Fitting a minibinder to a cysteine methyltransferase

A tyrosine stands out on this patch of a cysteine methyltransferase, offering an aromatic ring amid positively charged side chains, glutamines and glycines. An 85-residue minibinder is modelled against it, using its third and fourth helices and the loop between them. Every structure and every effect on binding described here comes from computation, and none from measurement.

The target sequence: MIDKQRIYEILSQIPRGRVTTYKEVARLAGTRGYQAVGQIISANPNAPEVPCHRVVRSDGSLGGYAESAGGIPRKIELLTLEGVRVDAGKIADFERVRWHAG

The starting binder: MSNLFEEEDLDDERIARLSKAQLREFLEQFRAFGRRNGLKEARHDAQIFLDIVDDIDDPEDRRYNARTVARAARRYKREARRRAA

Computed backbone of the complex, before any changes:
């Protein structure tokens, strides 16, 4: 059972200047349904205030960002404004930037 | 295997037994199918799966999500046939 509100609350906890992964969001939501988590993140109606741009893949690569919201270029722009450097589609210094809630 | 997605029999357990690499290839075929058939939802769903497939380390979680992939693939293939008829 996956609650959209729960997912958006988790996203709102990711600190400015930090990133997390789809795996960590799924873990915090208590689900193994990674696809549903990805769908909910992709459909975020309050980007960037609810910071879905701070969710990336576990290897540090960016993953997607809704094309209607500006796509990958917009995701890079938002991360850069927060002091997160992106190099060749990957988060630079990923292990230091990576956030785990617990 | 060249085109597993194009095969008629995409049952859940067959897809659930795919390796991560095979599942990624299947998902790329799924996305291409959505693109060719003008099925925006299918293309979008395939892309979401591709974005998360590398994050799934636990084999049981991979099998769980692969079953979801198989059901989605069958649903969209039926939709494409209806539109073509």
């Amino acid at each position: 059972m996956i609650d959209k509100q729960r997912i958006y609350e988790i996203l709102s906890q990711i600190p400015r200047g930090r990133v997390t992964t789809y795996k960590e969001v799924a873990r915090l939501a208590g689900t193994r349904g990674y696809q549903a988590v990805g769908q909910i993140i992709s459909a975020n109606p309050n980007a960037p205030e609810v910071p879905c741009h701070r969710v990336v893949r576990s290897d540090g690569s960016l993953g997607g960002y809704a094309e209607s919201a500006g796509g990958i270029p917009r995701k890079i722009e938002l991360l850069t404004l927060e002091g997160v450097r992106v190099d060749a589609g990957k988060i630079a210094d990923f292990e230091r930037v990576r956030w785990h809630a617990g | 295997m060249s085109n597993l997605f194009e095969e008629e029999d995409l049952d859940d357990e067959r897809i659930a037994r795919l390796s991560k690499a095979q599942l990624r290839e299947f998902l790329e075929q799924f996305r291409a199918f959505g693109r060719r058939n003008g099925l925006k939802e299918a293309r979008h769903d395939a892309q979401i799966f591709l974005d998360i497939v590398d994050d799934i380390d636990d084999p049981e979680d991979r099998r769980y999500n692969a079953r979801t992939v198989a059901r989605a693939a069958r649903r969209y293939k039926r939709e494409a046939r209806r539109r073509a008829a």

That tyrosine is the target's Tyr34, and the binder's Ile52, Asp55 and Ile56 gather around it. Farther along helix 3, the binder's Ile48 lies over target Gly38, while helix 4 reaches target Arg32. Each candidate below makes a few changes to the parent sequence, meaning the best binder so far.

The first candidate is L10F + D55A. Binder Leu10 sits in a loop with no lasting target contact, whereas Asp55, on helix 3, touches target Lys23, Tyr34, Arg57 and Ser58, hydrogen bonding to Ser58 and the Lys23 backbone. The pair is predicted to diminish binding. No reliable bound arrangement emerges, plausibly because alanine cannot replace the carboxylate's hydrogen bonds.

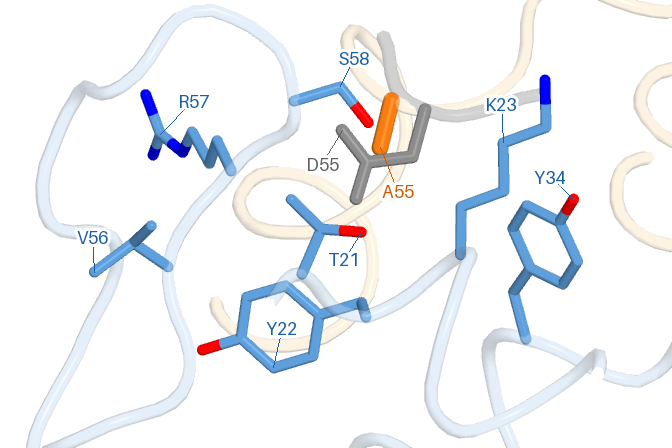
D55A near target Lys23, Tyr34 and Ser58, with the old side chain gray, the new one orange and target residues blue. Throughout, dashed lines are the polar contacts of just the one model drawn; the text counts only contacts that most of the models share.

L10F + L18M + D61Q alters two loop leucines that have no steady partner on the target, plus Asp61 on helix 4, which forms a salt bridge with target Arg32. The calculation favors this candidate, and it becomes the parent sequence. Gln61 rests against target Arg32 and hydrogen bonds to its backbone. Binder Gln47 picks up target Gly64 and binder Asp51 picks up target Tyr22, while Asp55 and Ile56 shed some contacts. Glutamine is the likeliest contributor, since the new loop residues stay uninvolved, but its effect is not isolated.

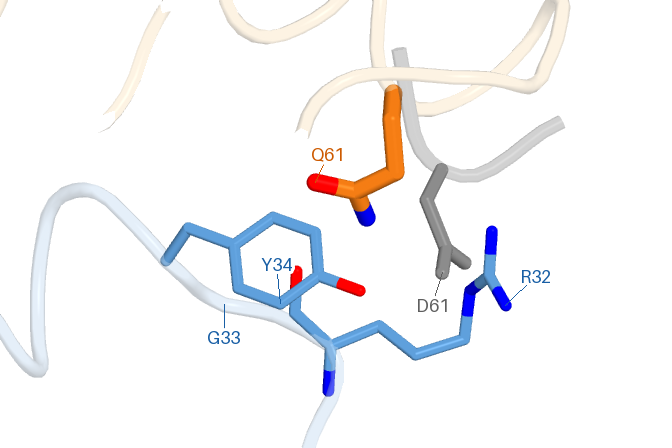
D61Q beside target Arg32, Gly33 and Tyr34.

In I48Q + L50V, both changes fall on helix 3. Ile48 covers target Gly38 and Gln39, and Leu50 grazes target Arg57. This candidate is far inferior by the score, with no trustworthy placement on the target. Glycine leaves a helix surface open for a hydrophobic partner, and polar glutamine may cover that spot poorly.

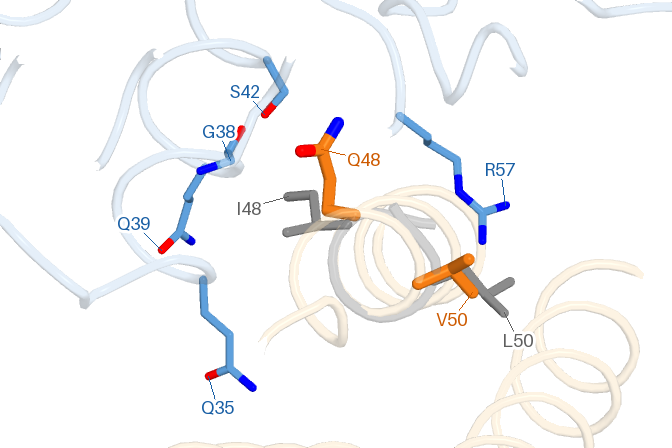
I48Q + L50V overlaid on the parent's pose, near target Gly38, Gln39 and Arg57.

Q47T + F49T replaces the helix 3 residues that lean on target Gly64 and Gln35, respectively. The calculation strongly disfavors it and cannot settle on a complex. Threonine is short and branches close to the backbone, so two of them could both reduce reach and weaken the helix.

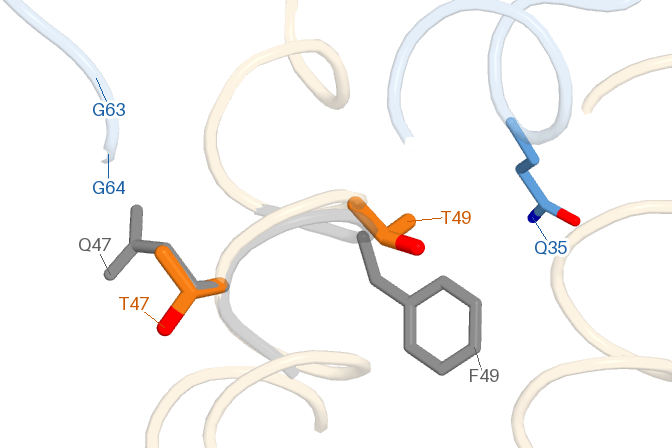
Q47T + F49T overlaid on the parent's pose, with target Gln35, Gly63 and Gly64.

Next comes D55Y + V69H. Binder Asp55 now touches target Lys23 and Tyr34 and hydrogen bonds to target Ser58, while Val69 on helix 4 has no regular target contact. The changes are predicted to diminish binding sharply, leaving the binder's position uncertain. A bulky, neutral ring may not fit a niche suited to a small acid.

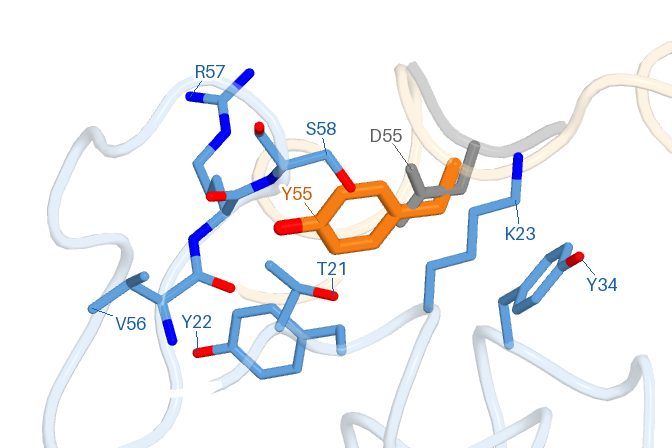
D55Y overlaid on the parent's pose, among target Lys23, Tyr34 and Ser58.

D51V + V53M + D55E alters the same aspartate and two helix 3 neighbors. Asp51 hydrogen bonds to target Tyr22 and the Gly64 backbone, and Val53 just brushes target Arg57. By the score, the result is much inferior, and no dependable complex appears. Valine cannot make those hydrogen bonds, and glutamate keeps the charge but may overshoot. Either could account for the loss.

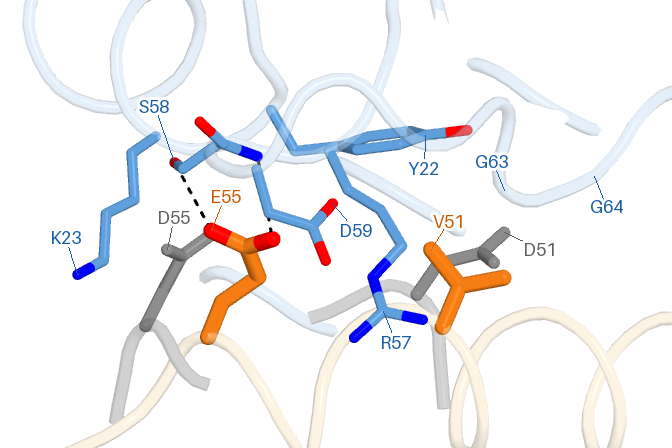
D51V + D55E with target Tyr22, Lys23, Arg57, Ser58 and Gly64.

F49Y + D58S + N65L spans both helices and their connecting loop. Binder Phe49 lies against target Gln35, Asn65 hydrogen bonds to that same glutamine, and Asp58 pairs with target Arg32. The combination is heavily disfavored by the calculation. Its binding geometry is unresolved, but giving up a salt bridge and a hydrogen bond together is a plausible cause.

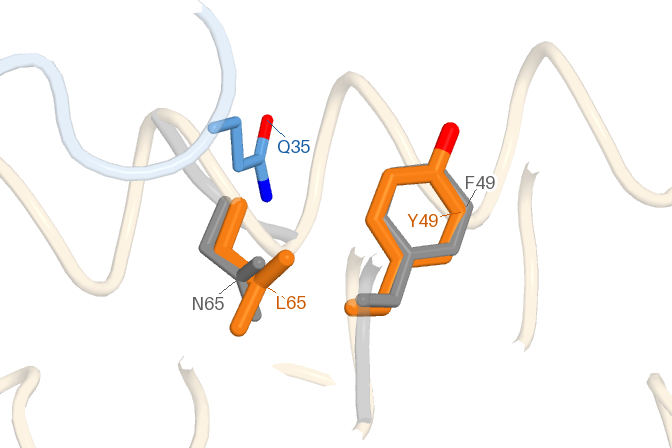
F49Y + N65L overlaid on the parent's pose, around target Gln35.

N65V + T68V stays within helix 4, replacing the asparagine bonded to target Gln35 and a threonine with no persistent target contact. Binding is predicted to diminish greatly, and the binder finds no convincing seat. Valine offers no side-chain hydrogen bond and is a mediocre helix former, either of which could matter.

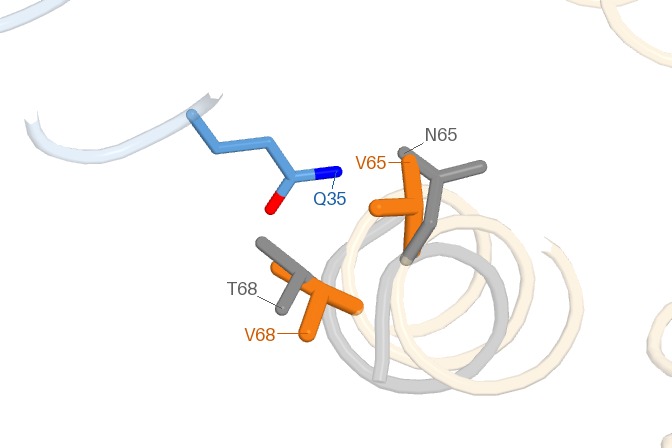
N65V + T68V overlaid on the parent's pose, near target Gln35.

With H44R + F49N, helix 3 exchanges a histidine that hydrogen bonds to target Ser42 and the phenylalanine resting on target Gln35. This pair is predicted to boost binding substantially and is carried into the parent sequence. Arg44 keeps the bond to Ser42, Asn49 both touches and hydrogen bonds to Gln35, and binder Ile48 extends its contact to target Ser42. A long hydrogen bond donor and a small amide seem to suit this polar target helix, though their contributions cannot be separated.

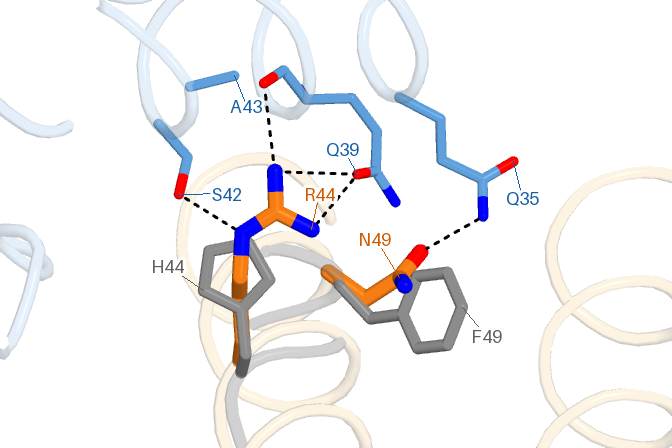
H44R + F49N facing target Gln35, Gln39, Ser42 and Ala43.

I56R + N65H + V69L changes a loop isoleucine that skims target Tyr34, the asparagine bonded to target Gln35, and the uninvolved valine on helix 4. The candidate is far inferior by the score. Arg56 and Leu69 find no stable partner, His65 touches Gln35 without a hydrogen bond, and binder Ile52 loses contact with that glutamine. As with leucine and valine at position 65, the missing asparagine amide may be part of the cost.

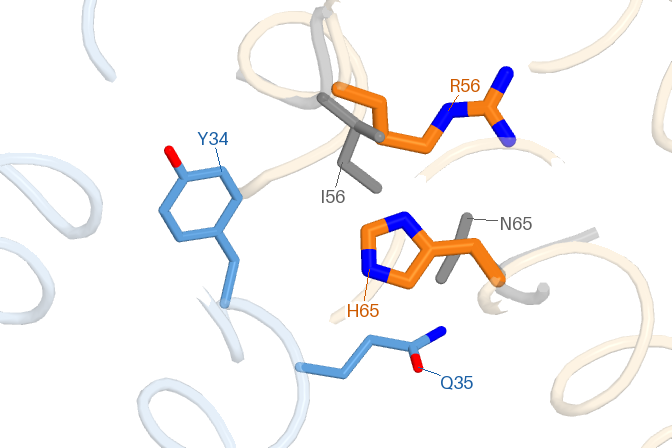
I56R + N65H beside target Tyr34 and Gln35.

I56L + E60K takes the same isoleucine at the edge of target Tyr34, along with Glu60 on helix 4, which has no steady target contact. It is superior by the score and becomes the parent sequence. Leu56 still only skims the ring, and Lys60 gains no partner. Binder Gln61 now rests on Tyr34, while Asn49 loses its hydrogen bond to target Gln35. The changed residues' own contacts do not explain the gain, so the effect may be indirect.

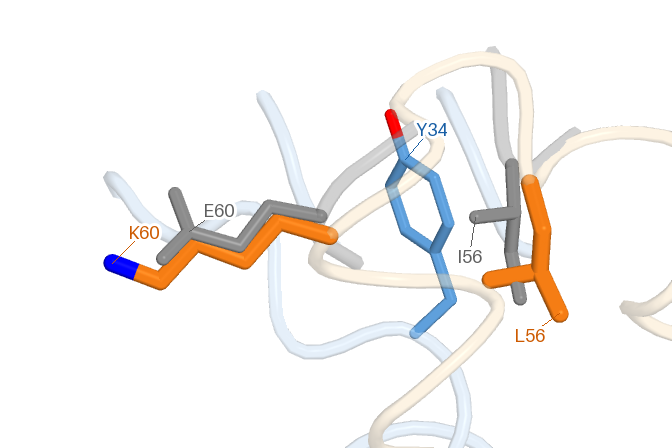
I56L + E60K with target Tyr34.

R43M + N49H involves two light contacts from helix 3, Arg43 with target Glu67 and Asn49 with target Gln35. The calculation strongly disfavors it. His49 sits against Gln35, but Met43 holds on to nothing, and binder Arg44 loses a hydrogen bond to target Gln39. Target Arg57 also switches its salt bridge from binder Asp51 to Asp54. Removing a positive charge near Glu67 might shift how the helix sits.

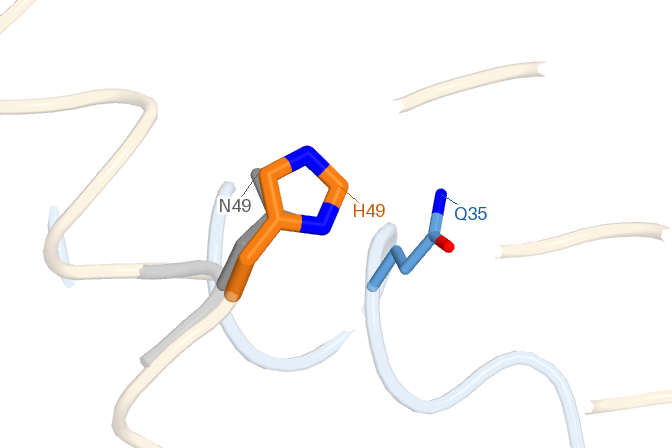
N49H next to target Gln35.

R43N + N49S puts smaller polar residues at those same positions, near target Glu67 and Gln35. These changes are predicted to diminish binding markedly. Ser49 hydrogen bonds to Gln35, yet Asn43 has no lasting contact and binder Arg44 loses bonds to target Gln39 and Ser42. A hydrogen bond from position 49 is apparently not enough, and Arg43 may help position its neighbor.

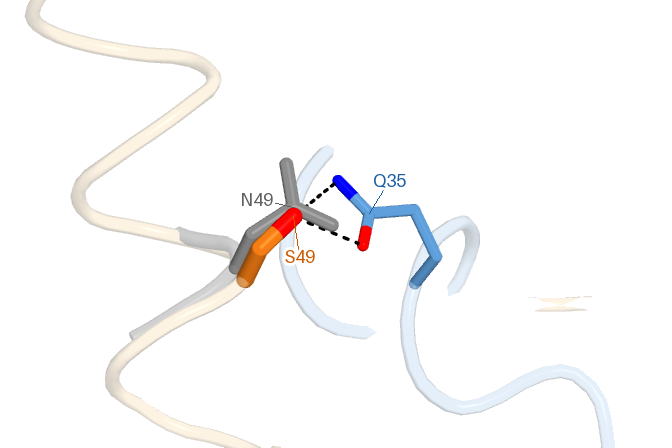
N49S next to target Gln35.

In D45S + Q47M + Q61I, the outgoing Asp45 grazes target Gln39, Gln47 lies on target Gly64, and Gln61 engages target Tyr34 and the Arg32 backbone. The score marks this candidate as much inferior. Ser45 loses touch, Met47 scarcely reaches Gly64, and Ile61 meets Arg32 and Tyr34 without the hydrogen bond. Helix 4 gains other contacts, but these seem not to offset the weakened ones on helix 3, including a lost bond from Arg44 to target Gln39.

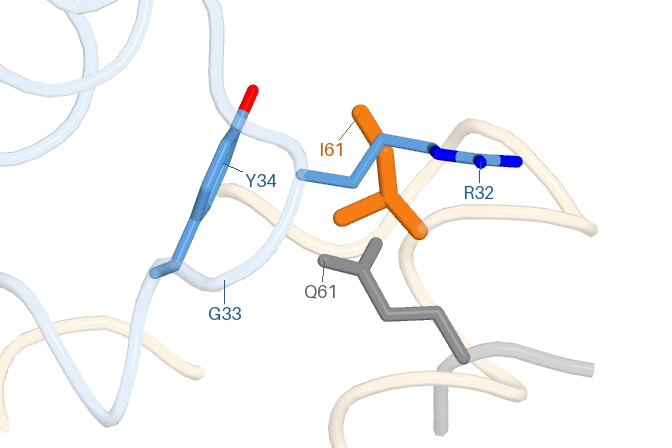
Q61I against target Arg32, Gly33 and Tyr34.

I48T + D57E changes the isoleucine spanning target Gly38, Gln39 and Ser42, and a loop aspartate in slight contact with target Lys23. The calculation disfavors the pair. Thr48 keeps Gly38 and Gln39 but misses Ser42, and Glu57 has no steady partner. Binder Asn49 and Asn65 gain hydrogen bonds to target Gln35, while Arg44 again loses one to target Gln39. Threonine probably mimics isoleucine's branching while covering less surface.

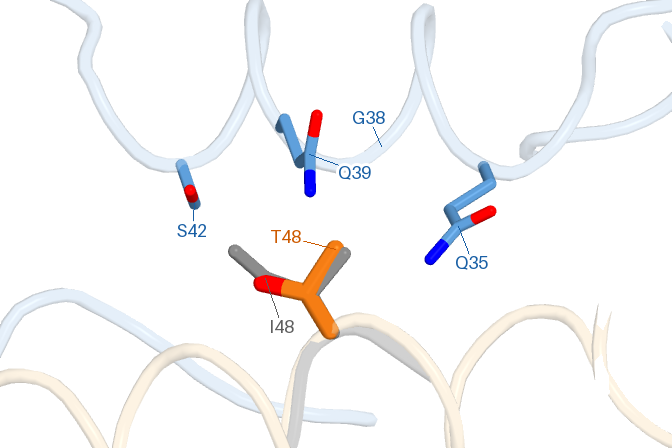
I48T over target Gln35, Gly38, Gln39 and Ser42.

R44V + I48V + D55A shortens three helix 3 side chains. Arg44 hydrogen bonds to target Gln39 and Ser42, Ile48 covers target Gly38, and Asp55 bonds to target Ser58. Predicted binding diminishes steeply, and no credible complex remains. Trimming contacts all along the helix likely leaves too little to hold it in place.

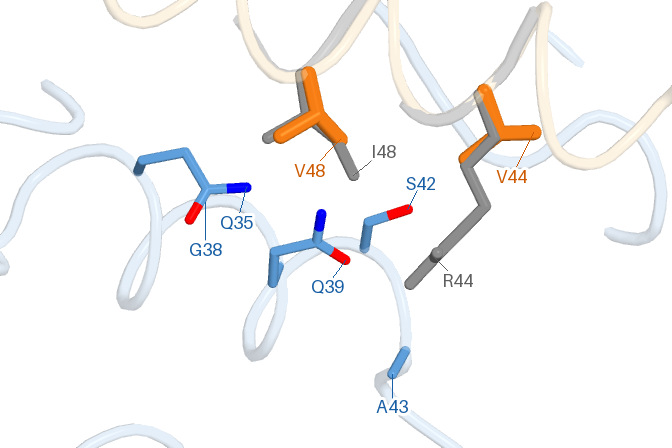
R44V + I48V overlaid on the parent's pose, near target Gly38, Gln39 and Ser42.

R43N + D51W + Q61H replaces the arginine near target Glu67, the glutamine on target Arg32 and Tyr34, and binder Asp51, which contacts target Tyr22, Gly63 and Gly64 and forms a salt bridge with target Arg57. This set is strongly disfavored by the calculation, which cannot place the binder with confidence. Tryptophan, like valine before it, removes the carboxylate from a polar network, and its bulk may add crowding.

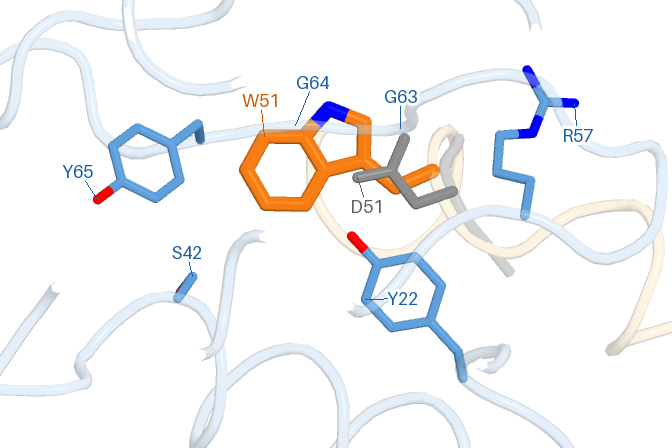
D51W among target Tyr22, Arg57, Gly63 and Gly64.

R43Y + D55R exchanges the arginine brushing target Glu67 and the aspartate nestled among target Lys23, Tyr34 and Ser58. It proves far inferior by the score, with no well-defined docking. Arginine at position 55 would bring positive charge toward target Lys23 and Arg57. Together with the alanine, tyrosine and glutamate candidates, this suggests that the site prefers a side chain both short and acidic.

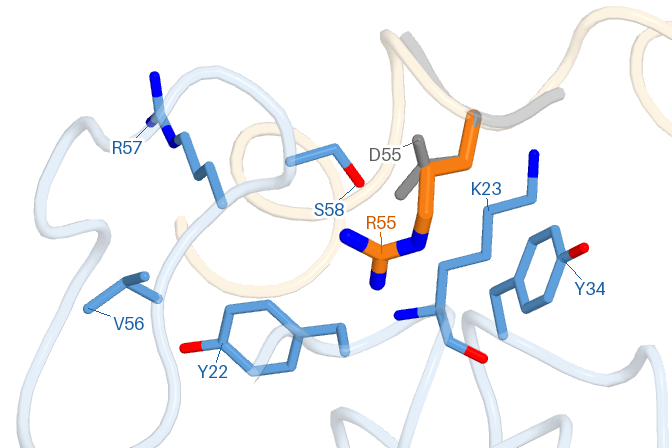
D55R overlaid on the parent's pose, near target Lys23, Tyr34, Arg57 and Ser58.

R44Y + I48M changes the two binder residues that share target Gln39 and Ser42, one through hydrogen bonds and the other through close packing. The pair is predicted to diminish binding severely, and the bound arrangement is uncertain. Tyrosine lacks arginine's flexible reach and multiple donors, while methionine, though hydrophobic, may not reproduce isoleucine's compact fit.

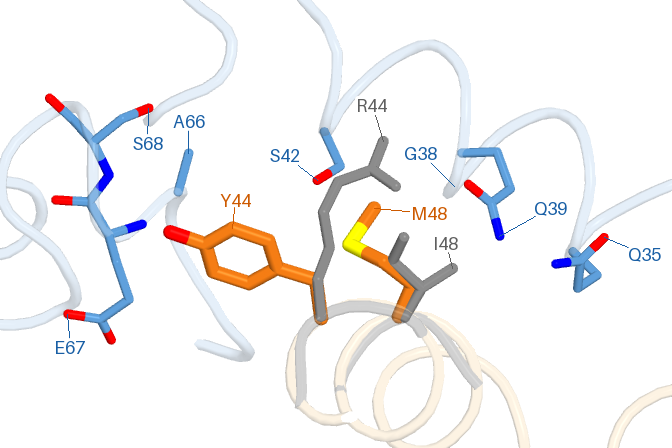
R44Y + I48M overlaid on the parent's pose, with target Gly38, Gln39, Ser42 and Glu67.

The best design overall carries L10F + L18M + H44R + F49N + I56L + E60K + D61Q. It is far superior to the start by the score, and its interface is predicted with confidence.

Its sequence: MSNLFEEEDFDDERIARMSKAQLREFLEQFRAFGRRNGLKEARRDAQINLDIVDDLDDPKQRRYNARTVARAARRYKREARRRAA

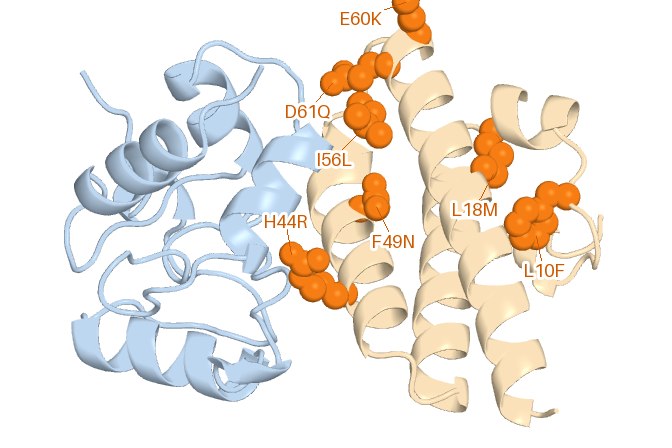
The whole final complex, with the target pale blue, the binder pale orange and side chains that differ from the start as orange spheres.

The predictions favor a binder whose helix 3 carries most of the interface. They favor short acids at positions 51 and 55, the first for target Tyr22, Arg57 and the Gly64 backbone, and the second for target Lys23, Tyr34 and Ser58. Compact hydrophobic residues sit alongside, with Ile48 over target Gly38 and Ile52, which no candidate changes, against target Tyr22 and Tyr34. Position 44 appears best served by a long donor such as arginine, reaching target Gln39 and Ser42.

Around that core, the favored binder has glutamine at 47 against target Gly64, asparagine at 49 near target Gln35, and Asp58 and Gln61 attending to target Arg32. It also keeps Arg43 and Asn65, since every candidate replacing either is disfavored, although always in company with other changes.

The predictions argue against removing or enlarging the two central aspartates, reshaping Ile48, or trading the amides at 61 and 65 for hydrophobic side chains. Extra hydrogen bonds to target Gln35 do not appear to compensate for a looser hold on target Gln39 and Ser42.